# Designing a helical minibinder against dual specificity protein phosphatase 1

A leucine on a β-strand marks this site on dual specificity protein phosphatase 1 from pecan (Carya illinoinensis). Around it, loops offer backbone groups for hydrogen bonding, and a helix presents a second leucine alongside a glutamate and an arginine.

Target sequence: MDQFDESFKNQKGGPLQVLKVTRYVKESDTLSEIEEGLFLGSIGAAKNKTALKSLNVTHVLTVASSLPPAHPNDFLYKVINVIDRKDTDMKQYFTECFDFIDEAKRLGSGVLVHCVAGKSRRLILPSPSSVTIVVAYLMKKHGMSLLKALEHVKSRRSKAAPNSGFVSQLREFEKSLQDSKNT

Starting binder, 64 residues: QQTAPEVEAEERREFKRRYKAMVERRAERARTASEGEQAEGNAQDQAEFEAFFREIRERREAAQ

Modelled complex:
Amino acid sequence: MDQFDESFKNQKGGPLQVLKVTRYVKESDTLSEIEEGLFLGSIGAAKNKTALKSLNVTHVLTVASSLPPAHPNDFLYKVINVIDRKDTDMKQYFTECFDFIDEAKRLGSGVLVHCVAGKSRRLILPSPSSVTIVVAYLMKKHGMSLLKALEHVKSRRSKAAPNSGFVSQLREFEKSLQDSKNT
Amino acid sequence: QQTAPEVEAEERREFKRRYKAMVERRAERARTASEGEQAEGNAQDQAEFEAFFREIRERREAAQ
Repeated sequence: MDQFDESFKNQKGGPLQVLKVTRYVKESDTLSEIEEGLFLGSIGAAKNKTALKSLNVTHVLTVASSLPPAHPNDFLYKVINVIDRKDTDMKQYFTECFDFIDEAKRLGSGVLVHCVAGKSRRLILPSPSSVTIVVAYLMKKHGMSLLKALEHVKSRRSKAAPNSGFVSQLREFEKSLQDSKNT
Repeated sequence: QQTAPEVEAEERREFKRRYKAMVERRAERARTASEGEQAEGNAQDQAEFEAFFREIRERREAAQ
């Protein structure tokens, strides 16, 4: 019985074992695939060079203050220096962040959006700022409503959320996107 | 004249070539250069990629 169980697990490599490995990569507290080529993560994702390379990530978008790139020789970095406060103006960074994400995806590679300086109890969760950028990107790129974009991100990382000030900014952004379509 | 998919494929190949070359340069500098020289080289690499992307964007706008 016991040797039978261990032997089967180790030898199988079958569909269940493949699903567990895939699920581990996707459901790691450090990395979540939002869509093809777009990943959301915490500081642990930014440090995991092997996982990032295996996912064909070439771009790292850091949404945090003051911390140097973990692997400056291996990735292209963009740093957005913000603090997760409700009154931080996130909208001013949307265009440059969207261009950076589009760079990676247009070239057939991937981008990690992450924070590096979360407070201690938030090291495993993406920051509200990094989530806000990803939500805004989905709204702009795919025409998603704010609600739909939030639901999509939550379906891929269940506790990822903007703060209330950032939600207000995303609503303003949604309105501006609707106005652009009318002109 | 190339089609839009052929232009995009060529742009991807050129990006991959530049990216691989960058990684090799950075690895060599990590073995041979000071931290300051590494940081300067990495910033130059970043500027070159930004210029490459700007050129792609400008070409696409001009073709519209």

Every structure and every statement about binding here comes from computation, not measurement.

The binder meets the target with two helices. From the first, Arg12 and Phe15 reach target Leu107, Tyr19 lies against target Thr58, Met22 touches the strand leucine, Leu76, and Arg26 engages the target loop from Pro72 to Phe75. From the second, Phe49 meets target Leu76, while Phe53 and Arg60 rest on the target helix. All swaps are in the binder. Each mutant is made from and compared with the working design, meaning the best sequence so far.

## Gln38Asn/Arg60Gly

With Gln38Asn/Arg60Gly, both in the second helix, predicted affinity decreases. Binder Gln38 only grazes target Asn73, whereas Arg60 lies against target Arg106 despite their shared positive charge. Neither replacement keeps a steady contact. Binder Arg57 takes up packing against Arg106, but Phe15 loses target His59 and Leu107. Lost packing and glycine's poor helix propensity may outweigh any relief of repulsion, although neither swap is tested alone.

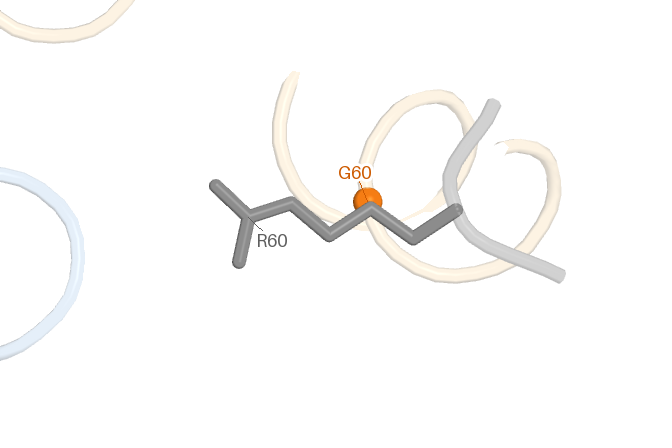
Arg60Gly, with the old binder laid onto the new pose and no target residue near enough to draw; close-ups show old side chains in gray, new ones in orange and target residues in blue. Only one of the repeated predictions is pictured each time, with dashes for its possible hydrogen bonds; the text follows the consensus of the predictions, so the two can differ.

## Arg26Phe

Arg26Phe is predicted to diminish binding sharply. Binder Arg26 hydrogen bonds to the backbone of target Pro72 and Phe75 and leans on Asn73. The mutant cannot be placed reliably on the target. A phenyl ring has no donors for backbone carbonyls, which probably makes it a poor partner for this loop.

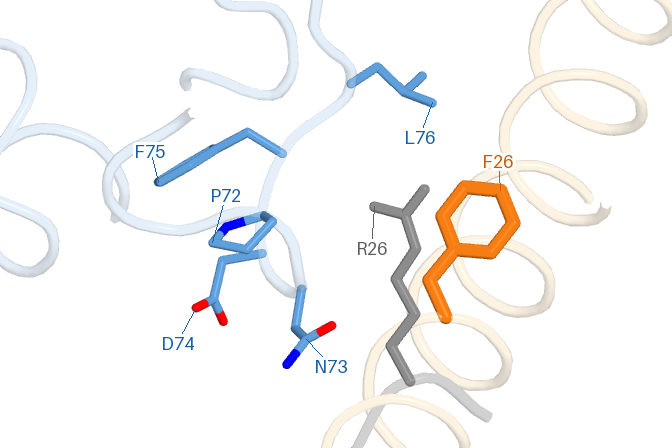
Arg26Phe laid onto the earlier pose, beside target residues Pro72 through Leu76.

## Arg12Ala

Predicted binding is essentially unchanged by Arg12Ala. Alanine gives up the hydrogen bond to the backbone of target Arg106 but still touches target Leu107. That bond seems to add little, perhaps because water can satisfy the same groups.

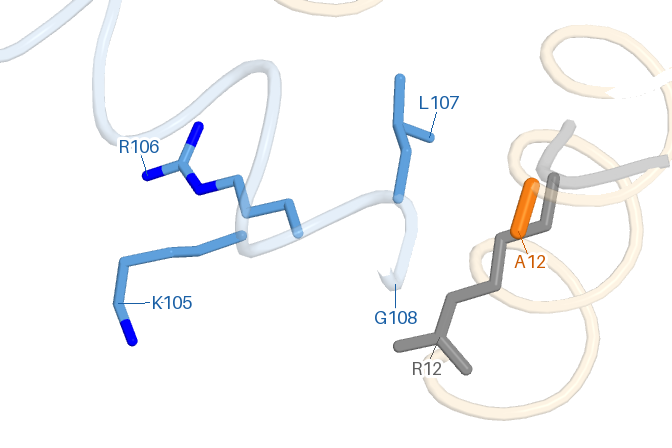
Arg12Ala beside target Lys105, Arg106, Leu107 and Gly108.

## Tyr19Phe/Met22Ile/Phe53Lys

The mutant Tyr19Phe/Met22Ile/Phe53Lys is expected to reduce affinity greatly. Beforehand, binder Tyr19 touches target Thr58 and bonds to the Asp74 backbone, Met22 meets target Leu76, and Phe53 covers target Glu103 and Leu107. Afterward, no dependable bound arrangement emerges. Putting a charge beside Leu107 or a β-branched residue in the first helix could be costly, but this mutant cannot separate the effects.

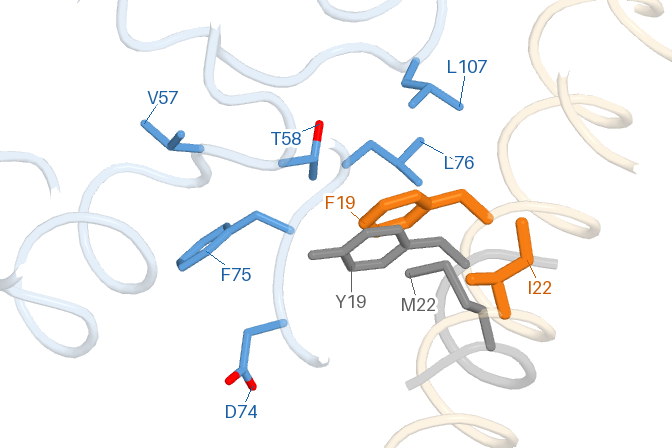
Tyr19Phe and Met22Ile near target Thr58, Asp74, Phe75, Leu76 and Leu107.

## Phe49Met

With Phe49Met, predicted affinity increases greatly, and this mutant becomes the working design. Both side chains reach from the second helix to target Leu76, and binder Val23 gains contact with target Asp74. Flexible methionine may fit around the leucine better than a rigid ring, though the contacts alone do not explain so large a gain.

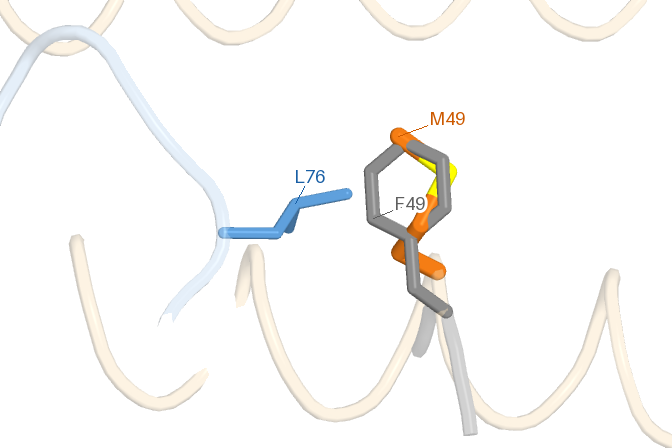
Phe49Met beside target Leu76.

## Phe15Gln/Tyr19Ser/Arg60Glu

Predicted binding is strongly reduced by Phe15Gln/Tyr19Ser/Arg60Glu. In the working design, binder Phe15 spans target Thr58, His59, Leu76 and Leu107, and Tyr19 also covers Thr58 and Leu76. The mutant's placement is uncertain. Binder Glu60 could in principle attract target Arg106, but any such benefit is probably overwhelmed by trading both rings for smaller polar groups.

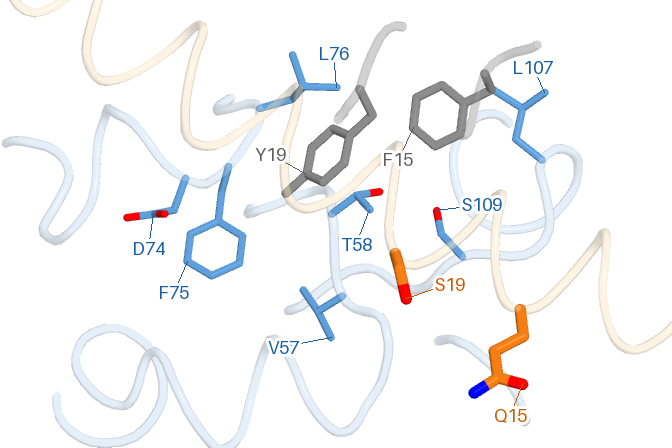
Phe15Gln and Tyr19Ser laid onto the earlier pose, near target Thr58, Asp74, Leu76 and Leu107.

## Tyr19Gly/Met49Trp/Arg57His

For Tyr19Gly/Met49Trp/Arg57His, predicted affinity decreases steeply, and no reliable complex is modelled. Glycine removes the ring covering target Thr58 and Leu76, while tryptophan may crowd the place where methionine meets Leu76. Binder Arg57 only brushes target Glu103, making its replacement a less obvious suspect.

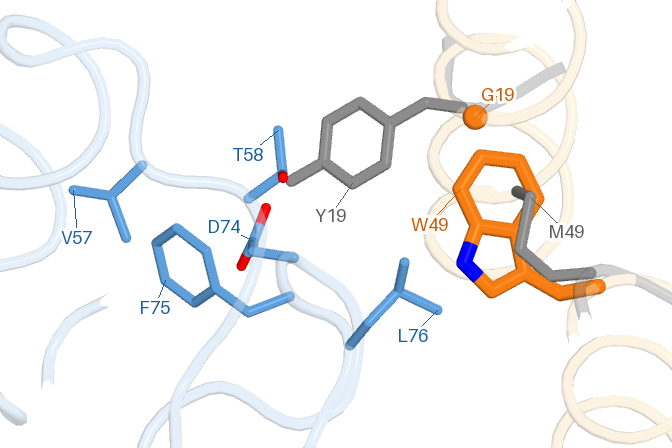
Tyr19Gly and Met49Trp laid onto the earlier pose, near target Thr58, Asp74, Phe75 and Leu76.

## Glu11Asp/Arg12Glu/Phe53Leu

Glu11Asp/Arg12Glu/Phe53Leu is expected to reduce affinity. Binder position 11 stays marginal. Glu12 keeps target Leu107 but loses Gly108 and the bond to the Arg106 backbone. Binder Leu53 retains target Glu103 but no longer reaches Leu76 or Leu107. That lost hydrophobic coverage is a plausible cause, though the charge reversal could contribute.

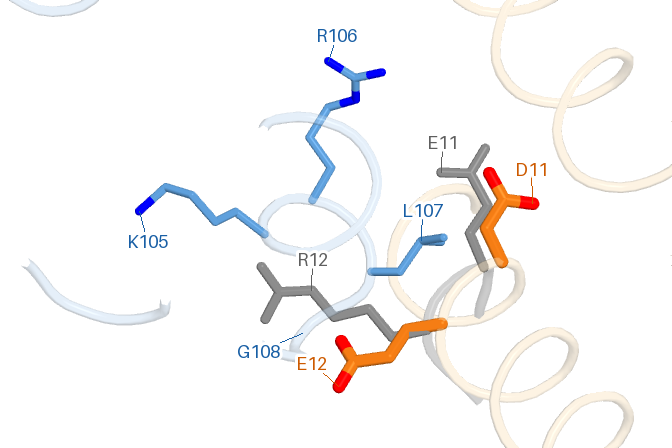
Arg12Glu and Glu11Asp beside target residues Lys105 through Gly108.

## Glu11Arg/Phe15Asn

The pair Glu11Arg/Phe15Asn is predicted to diminish binding severely, leaving no trustworthy pose. Binder Glu11 hardly reaches target Leu107, whereas Phe15 sits among target Thr58, His59 and both leucines. Small, polar asparagine seems ill suited to this largely nonpolar patch and is the likelier source of the loss.

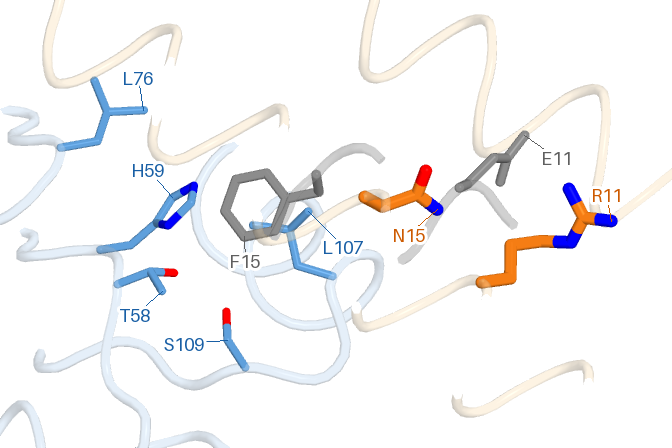
Phe15Asn and Glu11Arg with target Thr58, His59, Leu76, Leu107 and Ser109.

## Arg12Lys/Tyr19Phe

Predicted binding is improved by Arg12Lys/Tyr19Phe, and both swaps join Met49 in the working design. Binder Lys12 keeps target Leu107 and Gly108 without bonding to the Arg106 backbone. Binder Phe19 loses the hydrogen bond to target Asp74, retains Thr58 and Leu76, and adds Phe75. An interface hydrogen bond must repay the cost of shedding water, so additional packing may be the better bargain here.

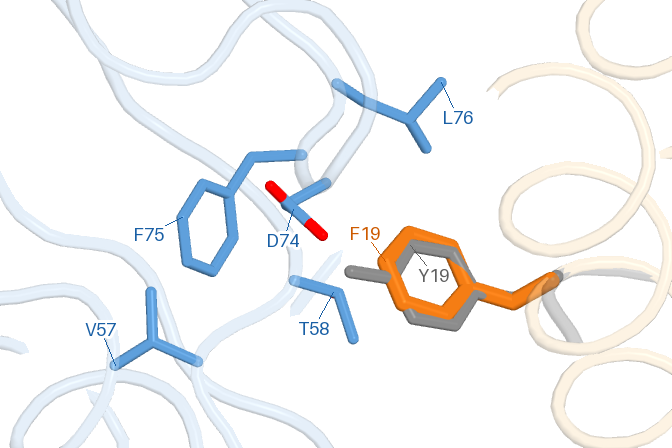
Tyr19Phe among target Val57, Thr58, Asp74, Phe75 and Leu76.

## Lys12Arg/Phe15Ile

With Lys12Arg/Phe15Ile, predicted affinity decreases sharply, and the binder shifts on the target. Arg12 bonds to the backbone of target Arg106. Ile15 touches target Arg106 and Leu107 but leaves Thr58, His59 and Leu76. Some contacts form elsewhere, yet binder Phe19 loses target Phe75 and binder Phe53 loses target Leu76. The shorter, branched isoleucine apparently cannot span the patch as the ring does.

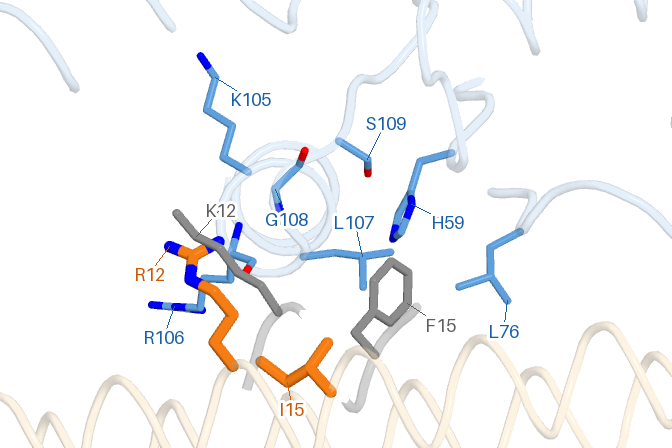
Phe15Ile and Lys12Arg near target His59, Leu76, Arg106 and Leu107.

## Lys12Tyr

Lys12Tyr is predicted to diminish binding. The tyrosine keeps target Leu107 and Gly108 and adds a hydrogen bond to target Asn56, while binder Arg26 gains one to the backbone of target Phe75. However, binder Phe15 loses target Leu76. Accommodating a bulky ring at the edge may disturb more valuable packing in the center.

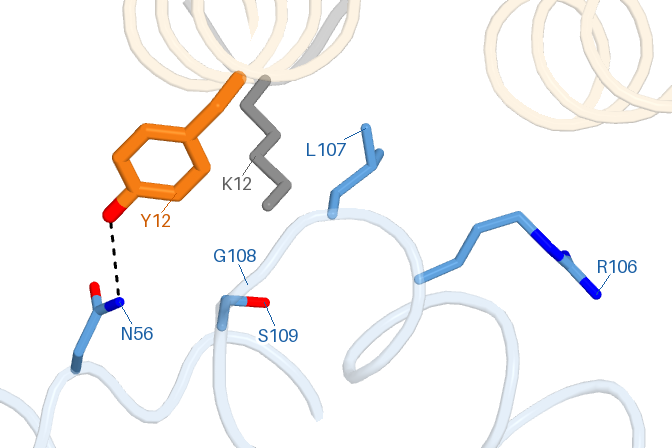
Lys12Tyr with target Asn56 and Arg106 through Ser109.

## Phe15Tyr/Phe19Val/Gln46Met

Predicted binding is greatly reduced for Phe15Tyr/Phe19Val/Gln46Met, which has no well-defined placement. Tyr15 may push a hydroxyl toward the target leucines, and Val19 is probably too short to cover target Thr58, Phe75 and Leu76. Binder Gln46, on the second helix, has only a glancing contact with Leu76 to lose. The individual costs remain unresolved.

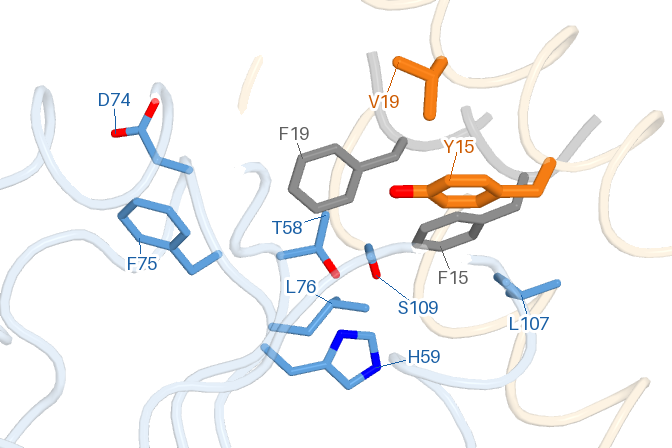
Phe15Tyr and Phe19Val near target Thr58, His59, Phe75, Leu76 and Leu107.

## Val23Ile/Arg26Lys/Phe53Ala

Val23Ile/Arg26Lys/Phe53Ala is expected to reduce affinity by a wide margin. The conservative swaps preserve their contacts: Ile23 with target Asp74, and Lys26 with target Pro72 and Asn73. Ala53 keeps target Glu103 but loses both leucines. Binder Phe15 and Phe19 also lose target Leu76 and Phe75, respectively. Thinner central packing is the likeliest explanation, and new contacts from binder Gln46 and Ile56 do not compensate.

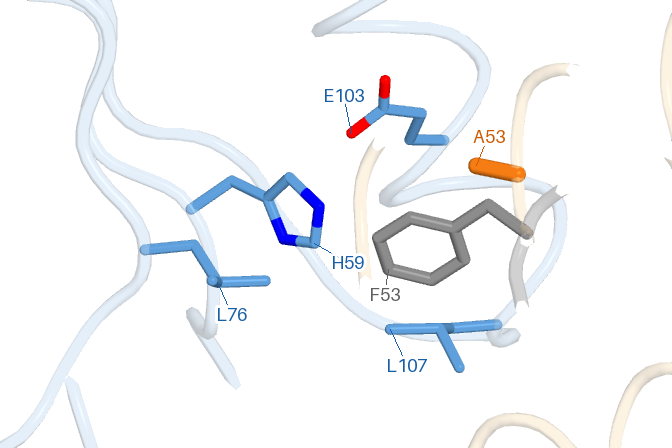
Phe53Ala with target His59, Leu76, Glu103 and Leu107.

## Arg26Thr/Ala30Gln/Asn42His

For Arg26Thr/Ala30Gln/Asn42His, predicted affinity decreases greatly. All three positions face target Asn73: Thr26 touches it, Gln30 skims it, and His42 gains packing and a hydrogen bond. But the bond to the backbone of target Pro72 disappears, as do the contacts of binder Lys12 with target Gly108 and binder Val23 with target Asp74. Threonine may simply be too short to secure the loop.

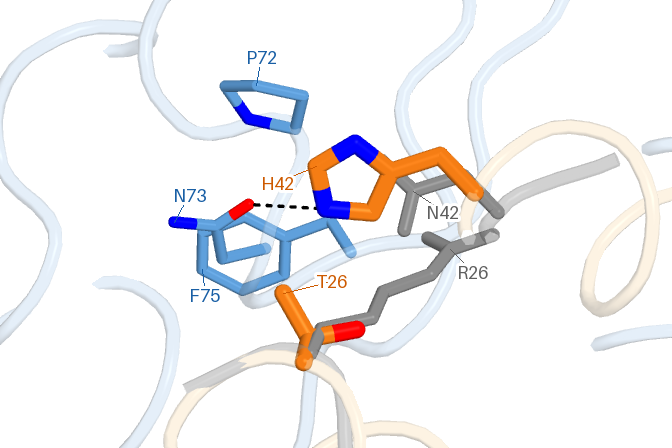
Arg26Thr and Asn42His beside target Pro72, Asn73 and Phe75.

## Arg26Asn/Phe53Trp

Arg26Asn/Phe53Trp is predicted to diminish binding drastically, and the mutant finds no convincing pose. Asparagine may lack arginine's reach to target Pro72, while tryptophan may be too large for phenylalanine's place among target Leu76, Glu103 and Leu107. Either or both could be responsible.

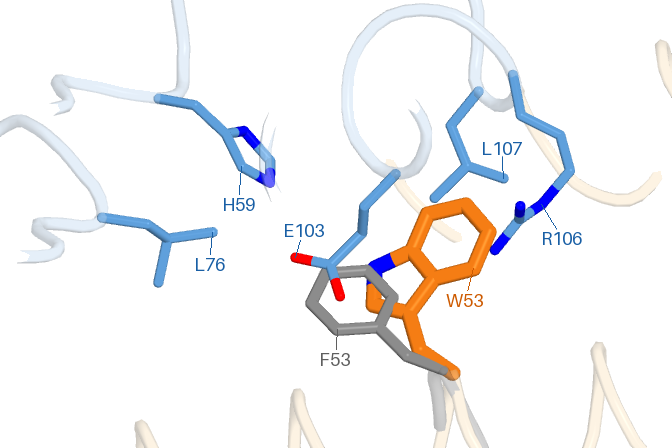
Phe53Trp laid onto the earlier pose, with target His59, Leu76, Glu103, Arg106 and Leu107.

## Lys12Arg

Lys12Arg alone leaves predicted binding about the same, so the working design keeps lysine. Arginine restores the bond to the backbone of target Arg106 and retains Leu107 and Gly108. This neutral result clarifies earlier pairs: Tyr19Phe probably accounts for the gain in Arg12Lys/Tyr19Phe, and Phe15Ile for the loss in Lys12Arg/Phe15Ile.

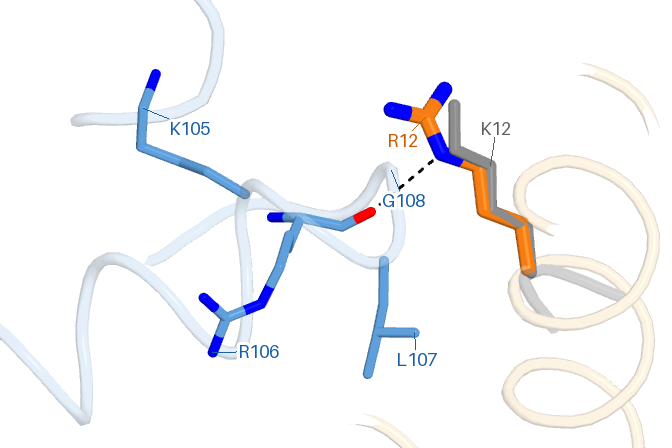
Lys12Arg beside target Lys105, Arg106, Leu107 and Gly108.

## Ala4Leu/Glu11Gly/Lys12Arg

Ala4Leu/Glu11Gly/Lys12Arg is expected to enhance affinity, and all three first-helix swaps are kept. Leu4 comes just within reach of target Arg106, Gly11 remains marginal to target Leu107, and Arg12 retains target Leu107 and Gly108. The clearest difference involves an unchanged binder residue, Glu8, which now forms a salt bridge with target Arg106. That pairing may explain the gain, but no single swap can be credited.

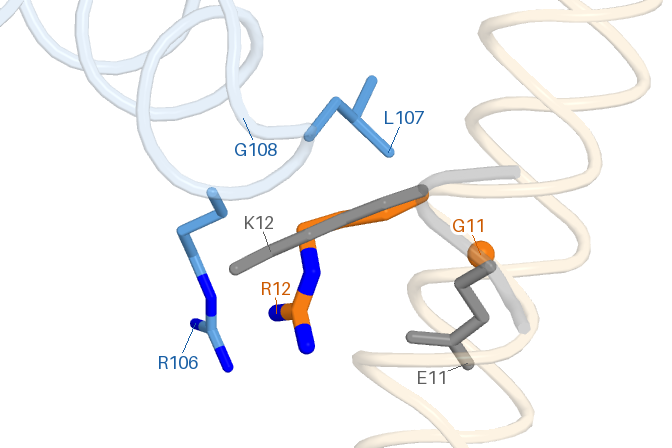
Lys12Arg and Glu11Gly beside target Arg106, Leu107 and Gly108.

## Ala4Leu/Glu11Gly/Tyr19Phe/Phe49Met and the needs of the site

The best design overall differs from the start by Ala4Leu/Glu11Gly/Tyr19Phe/Phe49Met, with position 12 back at arginine. Its predicted binding is greatly improved over the start, and its interface is modelled with confidence.

Final sequence: QQTLPEVEAEGRREFKRRFKAMVERRAERARTASEGEQAEGNAQDQAEMEAFFREIRERREAAQ

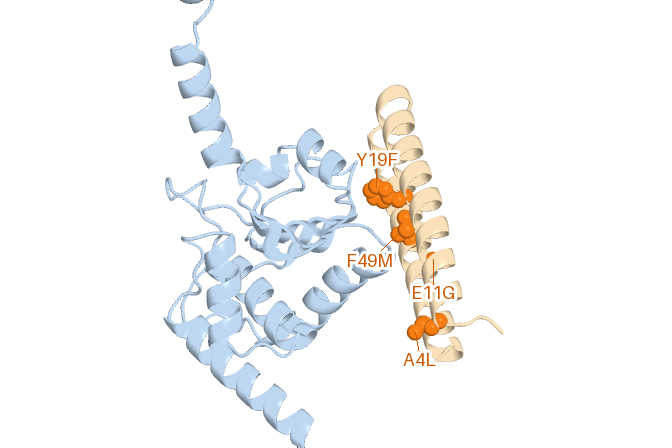
The whole final complex, with the target in pale blue, the binder in pale orange and side chains that differ from the start as orange spheres.

The predictions favor a closely fitted hydrophobic center around target Leu76 and Leu107. Binder Phe15 and Phe53 each bridge these leucines, Phe19 covers target Thr58, Phe75 and Leu76, and Met22 and Met49 add packing on Leu76. Methionine is clearly preferred to phenylalanine at position 49, and phenylalanine appears preferable to tyrosine at 19.

At the edges, the predictions favor a long hydrogen bond donor, arginine, at binder position 26 to reach the backbone of target Pro72, with Val23 resting on target Asp74. An acidic partner for target Arg106, here binder Glu8, appears helpful. Position 12 is more forgiving, with alanine and lysine each comparable to arginine, although tyrosine is disfavored.

The changes to avoid are a phenyl ring at binder position 26 and, judging from combined swaps, short side chains there or smaller or polar replacements for the rings at 15, 19 and 53. Mutants with tryptophan at 49 or 53, or without Arg60, also fare worse, though always alongside other swaps. Across these predictions, an extra hydrogen bond at the edge does not make up for lost packing at the center.